# Mutating a minibinder against a Calocera ribosomal protein S5 domain 2-like protein

Our target is a ribosomal protein S5 domain 2-like protein from Calocera, possibly just one domain of it.

Target sequence: MPYARTMRTMHHQPGIFHPRRCTCQPVLRTYATSSGSLPEGIQLVVTDRIVHRKSVFVGRACRITDPSQVPPVIAFLRSERRIAKASHPTIYAYRCQVGSVLHHGNDDDGEHDAGGRIAGLLQILDVNNVLVIVTRYFGGTLLGADRFKLISQAAREALKLGGFIEKIDESTKSGKGKK

Starting binder: QNFFKKNPGLYKDFQKFVKENKSELKEFKKYPELYKDDLEDFFKFLIKKYKIDKEDKEEQIKYYFKVLLKLQ

Predicted structure:
């Protein structure tokens, strides 16, 4: 009876983090503790809310070392009440180099072409070993093409926050520039 | 039809949406793919707000919206 090992040993009490000097930003810890705990070693950055014409966009990113880490992260996010209520909870794309093979994928989560837009951003930036997720809350105003600009903005901000891309500033323009 | 008589707040929300998105709705007529996801989100918002639980009522909302767009 190979499945008779029903000891719930897999129910590890999570490693309790200690927010020692916690300035306790209003950033909510959105991880679920029971049904979709983040995989071990995943650190998920979260952007500030980007608001445009009543819609709200939130970017998230994490480093991944294997594509198999993607489904548990997505499941965790979709189990969080605030995220589950979104119009498009988990628009995502990833790129992940494993040995000599570059794995990639994306999901629109009901926002047609949005996953492909994030995937295109990752390709243009040549960023690997990252999962980027954008959450959109529909606000009642039609955005049209602007929604892709905001989705890309949220993805780019998550990449910056996570250290996957460097901030490009004016000083790289030969040091004279103020143009 | 009697659709808006059953849900008078729905009619007001619908009128407000059309007024606030006038140029976008004109563009929708030319480029439907550009706005269809947002429109679907709007219909889902109305369905949830007014607790519309029957698919026939959902289709009635979409049908009436098409009629209003033609009259624009």
């Amino acid at each position: 009876m190979p499945y008779a090992r029903t000891m719930r040993t897999m129910h590890h009490q999570p490693g309790i983090f200690h927010p020692r000097r916690c300035t306790c930003q209003p950033v909510l810890r959105t991880y679920a503790t029971s049904s979709g705990s983040l995989p071990e070693g995943i650190q998920l950055v979260v952007t500030d809310r980007i608001v445009h014409r009543k819609s709200v966009f939130v970017g998230r990113a994490c480093r991944i070392t294997d594509p198999s880490q993607v489904p548990p992260v997505i499941a965790f996010l979709r189990s969080e009440r605030r995220i589950a209520k979104a119009s498009h909870p988990t628009i995502y794309a990833y790129r992940c180099q494993v040995g000599s093979v570059l794995h990639h994928g994306n999901d629109d989560d009901g926002e047609h072409d949005a996953g492909g837009r994030i995937a295109g951003l990752l390709q243009i930036l040549d960023v690997n070993n990252v999962l980027v997720i954008v959450t959109r809350y529909f606000g009642g105003t039609l955005l049209g093409a602007d929604r892709f600009k905001l989705i890309s903005q949220a993805a780019r901000e998550a990449l910056k926050l996570g250290g996957f891309i460097e901030k490009i500033d004016e000083s790289t323009k030969s040091g004279k520039g103020k143009k | 039809q009697n659709f808006f008589k059953k849900n008078p707040g729905l009619y007001k929300d619908f009128q407000k949406f059309v007024k606030e998105n006038k140029s976008e709705l004109k563009e929708f007529k030319k480029y439907p793919e550009l706005y269809k996801d947002d429109l679907e989100d709007f219909f889902k918002f109305l369905i949830k707000k007014y607790k519309i639980d029957k698919e026939d009522k959902e289709e009635q909302i979409k049908y009436y919206f098409k009629v209003l767009l033609k009259l624009q």

Every structure and outcome here is a computational prediction, and none has been checked by experiment.

## E24→R/D38→T

We begin with E24→R/D38→T, and predicted affinity is lower. In the starting binder, E24 on helix 1 forms a salt bridge with target R53, while D38 on helix 2 pairs with target R136. Both acids are now gone and the binder docks differently, with R24 reaching target D66 and T38 hydrogen bonding to target H103 and H104. We cannot yet separate the two mutations, and we keep neither.

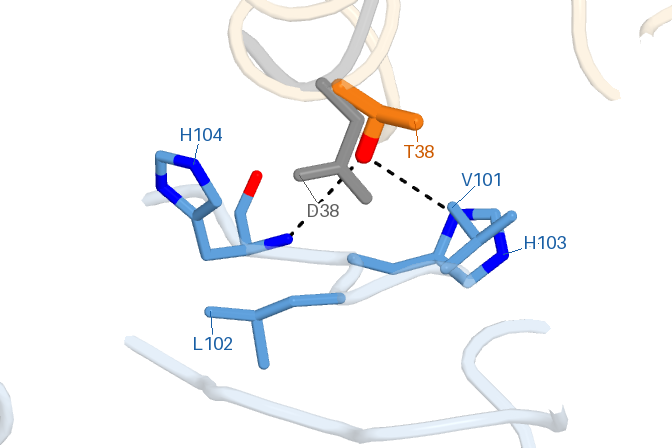
D38→T near target H103 and H104, with the old binder overlaid on the new pose, the old side chain gray, the new one orange and target residues blue. The close-ups each come from a single predicted structure, whose polar contacts are dashed; the text counts only contacts that most of the models share.

## E24→Q

E24→Q gives a better predicted binder. Glutamine gives up the salt bridge to target R53, still rests against target L142, and adds a hydrogen bond to that leucine's backbone. An amide can donate a hydrogen bond where a carboxylate cannot, which may explain the gain. This mutant becomes the parent sequence.

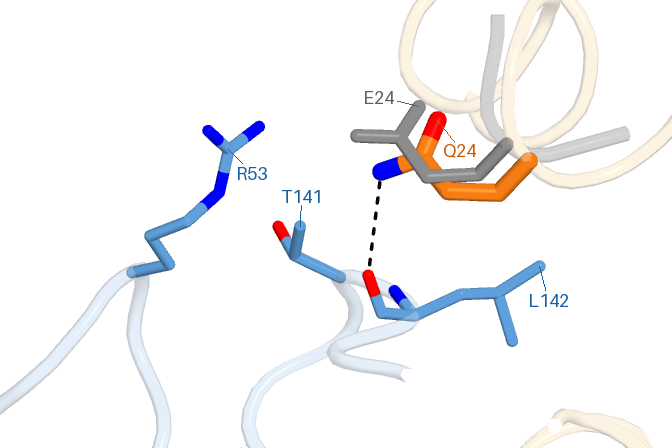
E24→Q beside target R53, T141 and L142.

## D38→T

Now take D38→T alone: predicted affinity is much lower, and no reliable pose emerges. Besides pairing with target R136, the aspartate touches target F138 and L142 and hydrogen bonds to the L143 backbone. Neutral, branched threonine probably cannot fill that role, so we leave it behind.

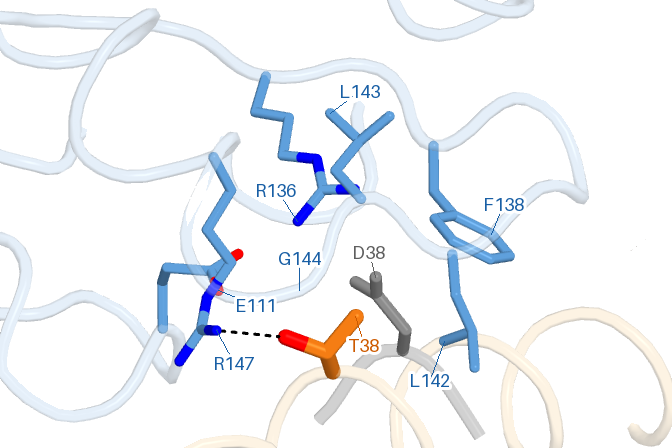
D38→T among target R136, F138, L142 and L143.

## D38→E/L68→I

With D38→E/L68→I, predicted affinity is much higher. The longer E38 keeps the bridge to target R136, hydrogen bonds to the backbone of both L143 and G144, and no longer sits close to the target's negative E111. Binder position 68, on helix 3, has no consistent target contact before or after. The contacts point toward E38, but no mutant isolates it, and both mutations enter the parent sequence.

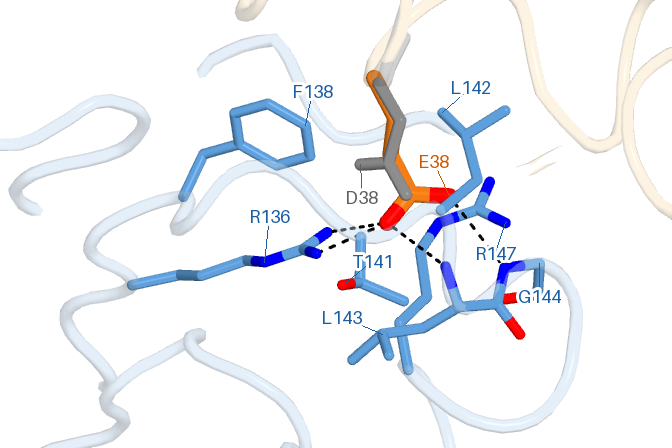
D38→E with target R136, F138, L143, G144 and R147.

## E38→L

E38→L is a far poorer predicted binder, with no trustworthy pose. Leucine offers carbon for packing, but it can neither pair with target R136 nor accept hydrogen bonds from the target backbone. Those polar interactions seem essential, and E38 stays.

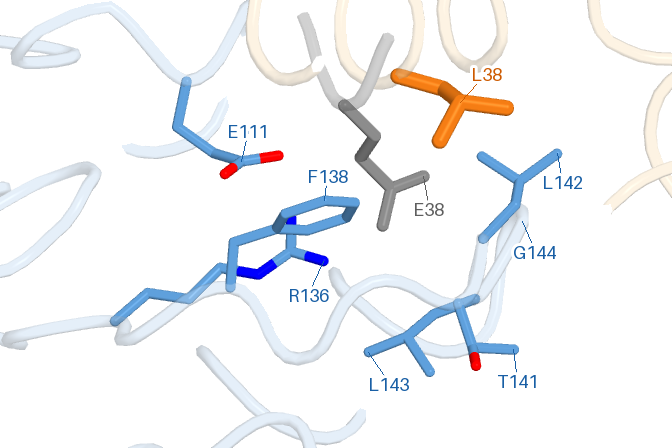
E38→L near target R136, F138, L143 and G144.

## Q24→V

Back on helix 1, Q24→V sharply lowers predicted affinity. Valine still touches target L142 but cannot hydrogen bond to its backbone. Elsewhere, binder E20 loses its bridge to target K54, and binder N21 its bond to the target G140 backbone. New contacts, including one from binder E38 to target R147, evidently do not compensate. We keep glutamine, the only residue tried here that makes the L142 backbone bond.

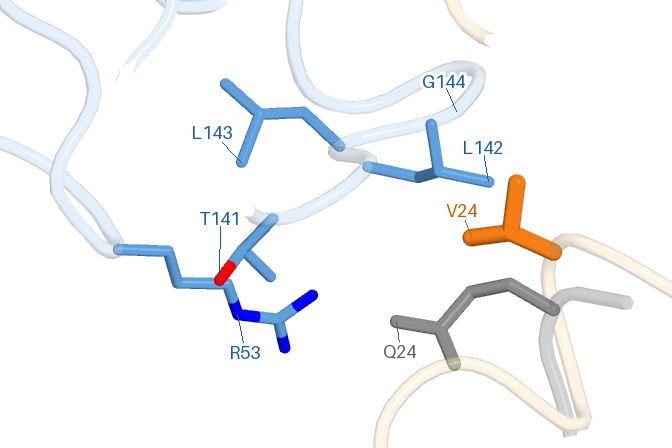
Q24→V beside target R53, L142 and G144.

## F42→P

For F42→P, predicted affinity is far lower, and the binder cannot be placed with confidence. The original ring on helix 2 lies against target F138. Proline removes that ring and also lacks the backbone NH a helix needs, so either packing or folding could be responsible. F42 remains.

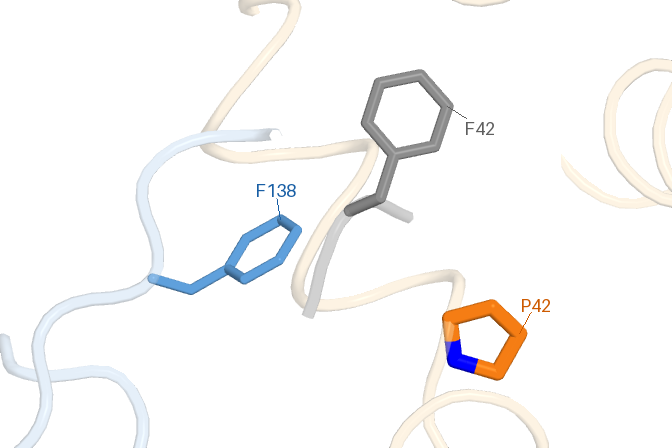
F42→P near target F138, with the mutant overlaid on the earlier pose.

## E38→F

E38→F also makes a much poorer predicted binder, again without a dependable pose. Phenylalanine is bulky and has no way to replace the salt bridge to target R136 or the backbone bonds. Together with threonine and leucine, it suggests that this site needs a carboxylate, so we retain E38.

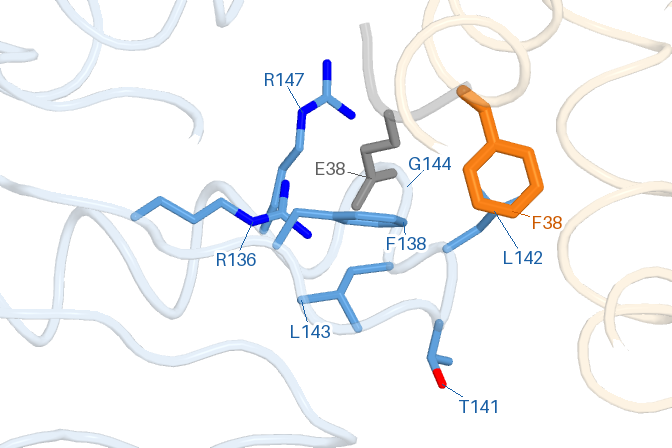
E38→F among target R136, F138, L143 and G144, with the mutant overlaid on the earlier pose.

## Y64→M

Predicted affinity is higher with Y64→M. Neither residue at this helix 3 position makes lasting contact with the target, and the one interface change is that binder D37 loses its salt bridge to target R147. The contacts do not explain the gain, though the binder's own packing might. M64 joins the parent sequence.

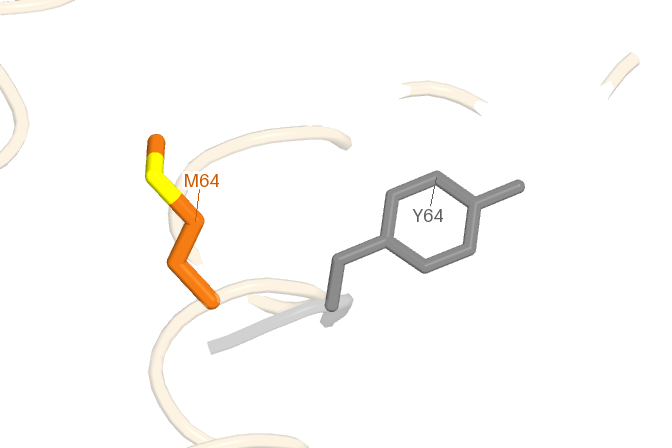
Y64→M, with the old binder overlaid on the new pose and no target residue near enough to draw.

## L34→K/Y35→F

Next comes L34→K/Y35→F on helix 2, a poorer predicted binder. K34 preserves the hydrogen bond from the binder backbone to target R147 but loses leucine's contact with target A145. F35 lies against target L142 and G144, as tyrosine did. A positive charge near R147 may be unwelcome, or the missing hydroxyl may matter; this pair cannot tell us, and we drop it.

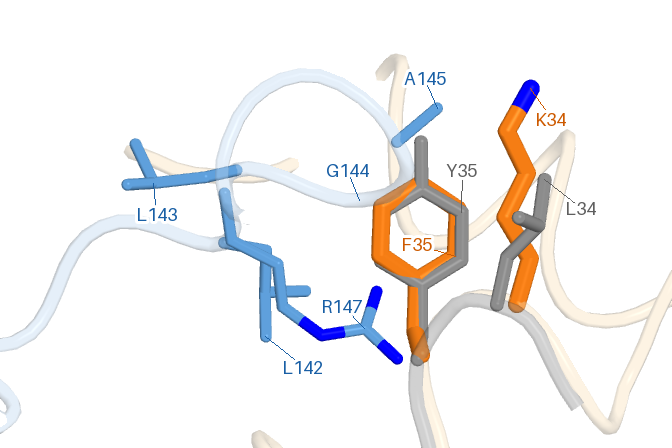
L34→K/Y35→F beside target L142, G144, A145 and R147.

## V18→I/F42→Y

V18→I/F42→Y lowers predicted affinity. Binder position 18, on helix 1, has no regular target contact either way, and Y42 still meets target F138. Binder D37 stops packing against target H112, while D37 and E38 both gain bridges to target R147. These shifts do not clearly implicate either mutation, and the parent sequence stands.

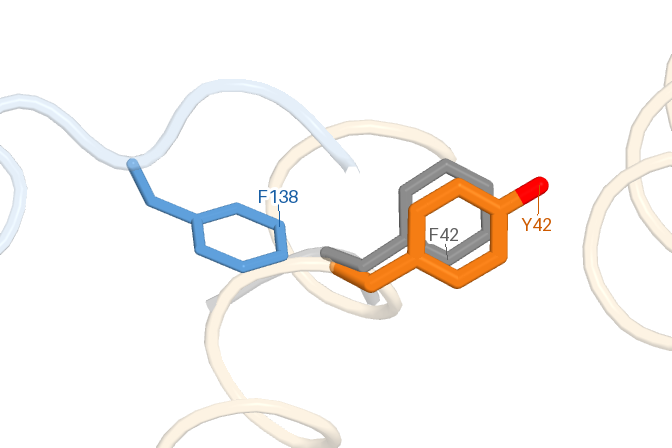
F42→Y next to target F138.

## E40→L/K54→E

The binder mutations E40→L/K54→E leave predicted affinity about the same. Neither position, on helices 2 and 3 respectively, holds a contact with the target before or after, which probably explains why such different chemistry is tolerated. We do not carry them forward.

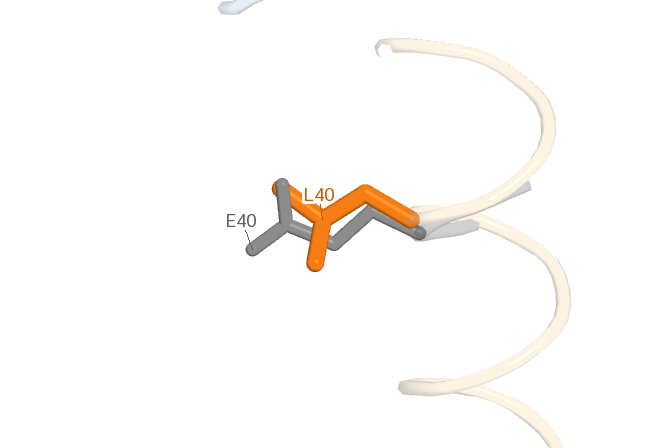
E40→L, with no target residue within drawing range.

## L39→I

With L39→I, predicted affinity is essentially unchanged. Both isomers reach from helix 2 to target L142, so this hydrophobic contact appears to accept either shape. We stay with leucine.

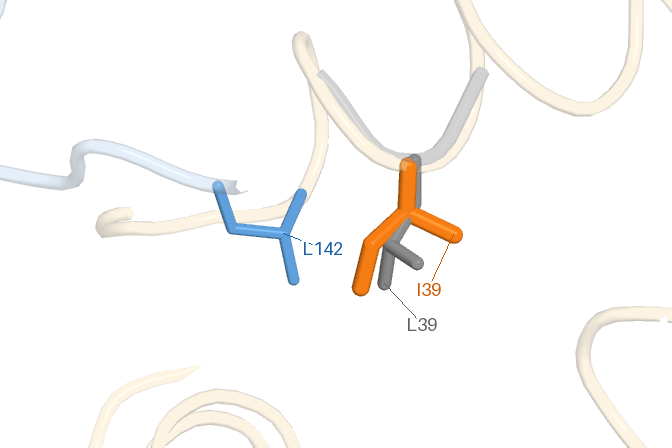
L39→I beside target L142.

## E33→K/F45→M

E33→K/F45→M is a comparable predicted binder. Both positions lie on helix 2, where residue 33 only grazes target R147, whichever charge it carries. M45 gains a contact with target F138 that F45 did not reliably make, but the pair brings no net benefit and is set aside.

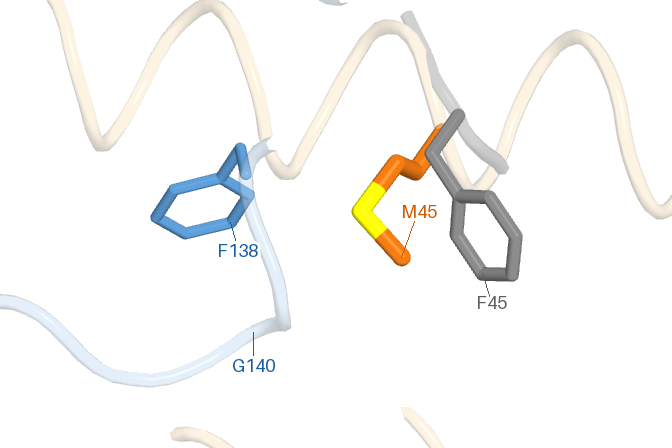
F45→M near target F138 and G140.

## D37→E

When we make D37→E, predicted affinity is lower. The aspartate on helix 2 hydrogen bonds to both the side chain and backbone of target H112. Glutamate loses those bonds, although it escapes the nearby negative charge of target E111 and, along with E38, bridges to target R147. The shorter acid's fit to H112 seems to matter more, so D37 stays.

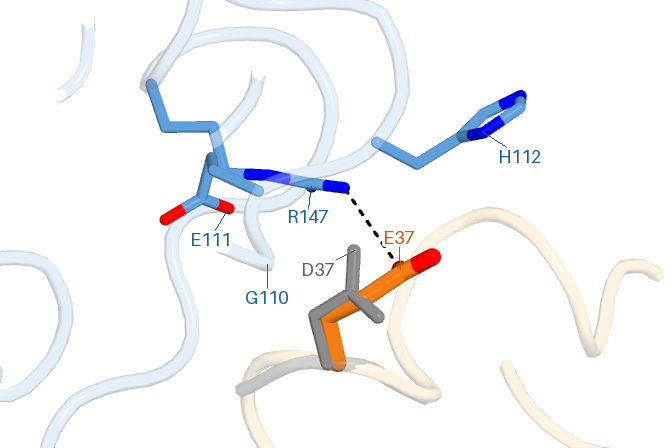
D37→E among target E111, H112 and R147.

## E33→K/Q60→D

E33→K/Q60→D makes little difference to predicted affinity. Again, K33 merely brushes target R147, and binder position 60 on helix 3 has no persistent target contact as either residue. Both seem peripheral, and the parent sequence is unchanged.

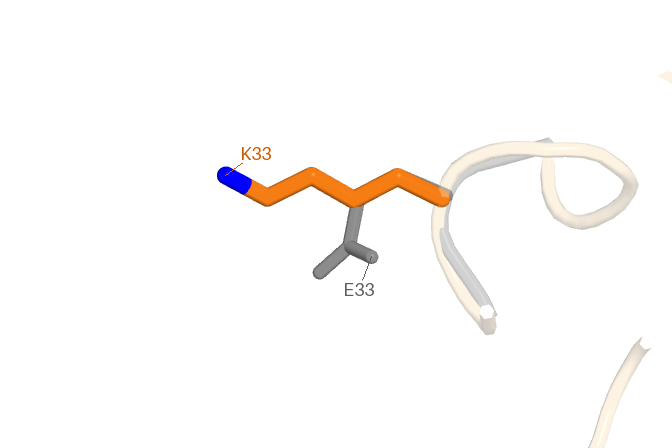
E33→K, with no target residue close enough to show.

## F17→M

F17→M yields a much poorer predicted binder. On helix 1, the ring covers target G140 and L142, whereas methionine touches only L142. Binder N21 also loses its backbone bonds to both residues, and binder E20 its bridge to target K54, despite some new contacts from helix 2. The rigid ring may seat helix 1 against this target loop, and we keep it.

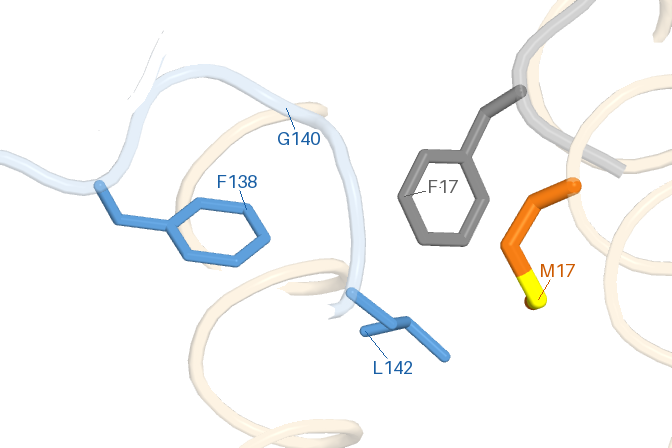
F17→M beside target F138, G140 and L142.

## The final design

The best design carries E24→Q/D38→E/Y64→M/L68→I. It is a far better predicted binder than the starting sequence, with a confidently modelled interface.

Final sequence: QNFFKKNPGLYKDFQKFVKENKSQLKEFKKYPELYKDELEDFFKFLIKKYKIDKEDKEEQIKYMFKVILKLQ

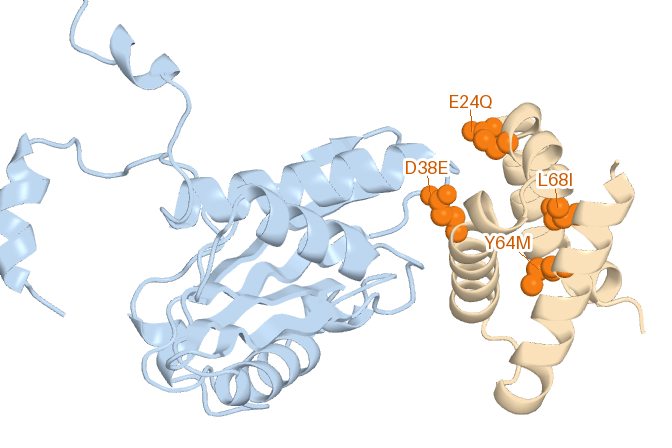
The final complex, with the target pale blue, the binder pale orange and side chains that differ from the start shown as orange spheres.

## What this target wants

The predictions favor a binder that surrounds target L142 and hydrogen bonds to the backbone of its loop. On binder helix 1, that means an aromatic ring at 17 and amides at 21 and 24, with E20 facing target K54. Binder L25, Y35 and leucine or isoleucine at 39 complete the hydrophobic cover.

On helix 2, they favor an acid at 38 to engage target R136 and the loop backbone, with glutamate in the best design. Position 37 prefers the shorter aspartate, which fits target H112. Binder L34 meets target A145, F42 meets target F138, and D41 hydrogen bonds to target H88, though D41 was never varied. Away from the interface, methionine is favored over tyrosine at 64.

The predictions argue against threonine or hydrophobic residues at 38, valine at 24, methionine at 17 and proline at 42. They also give little reason to chase salt bridges to target R147, since every mutant that gains one is a poorer predicted binder than its parent sequence.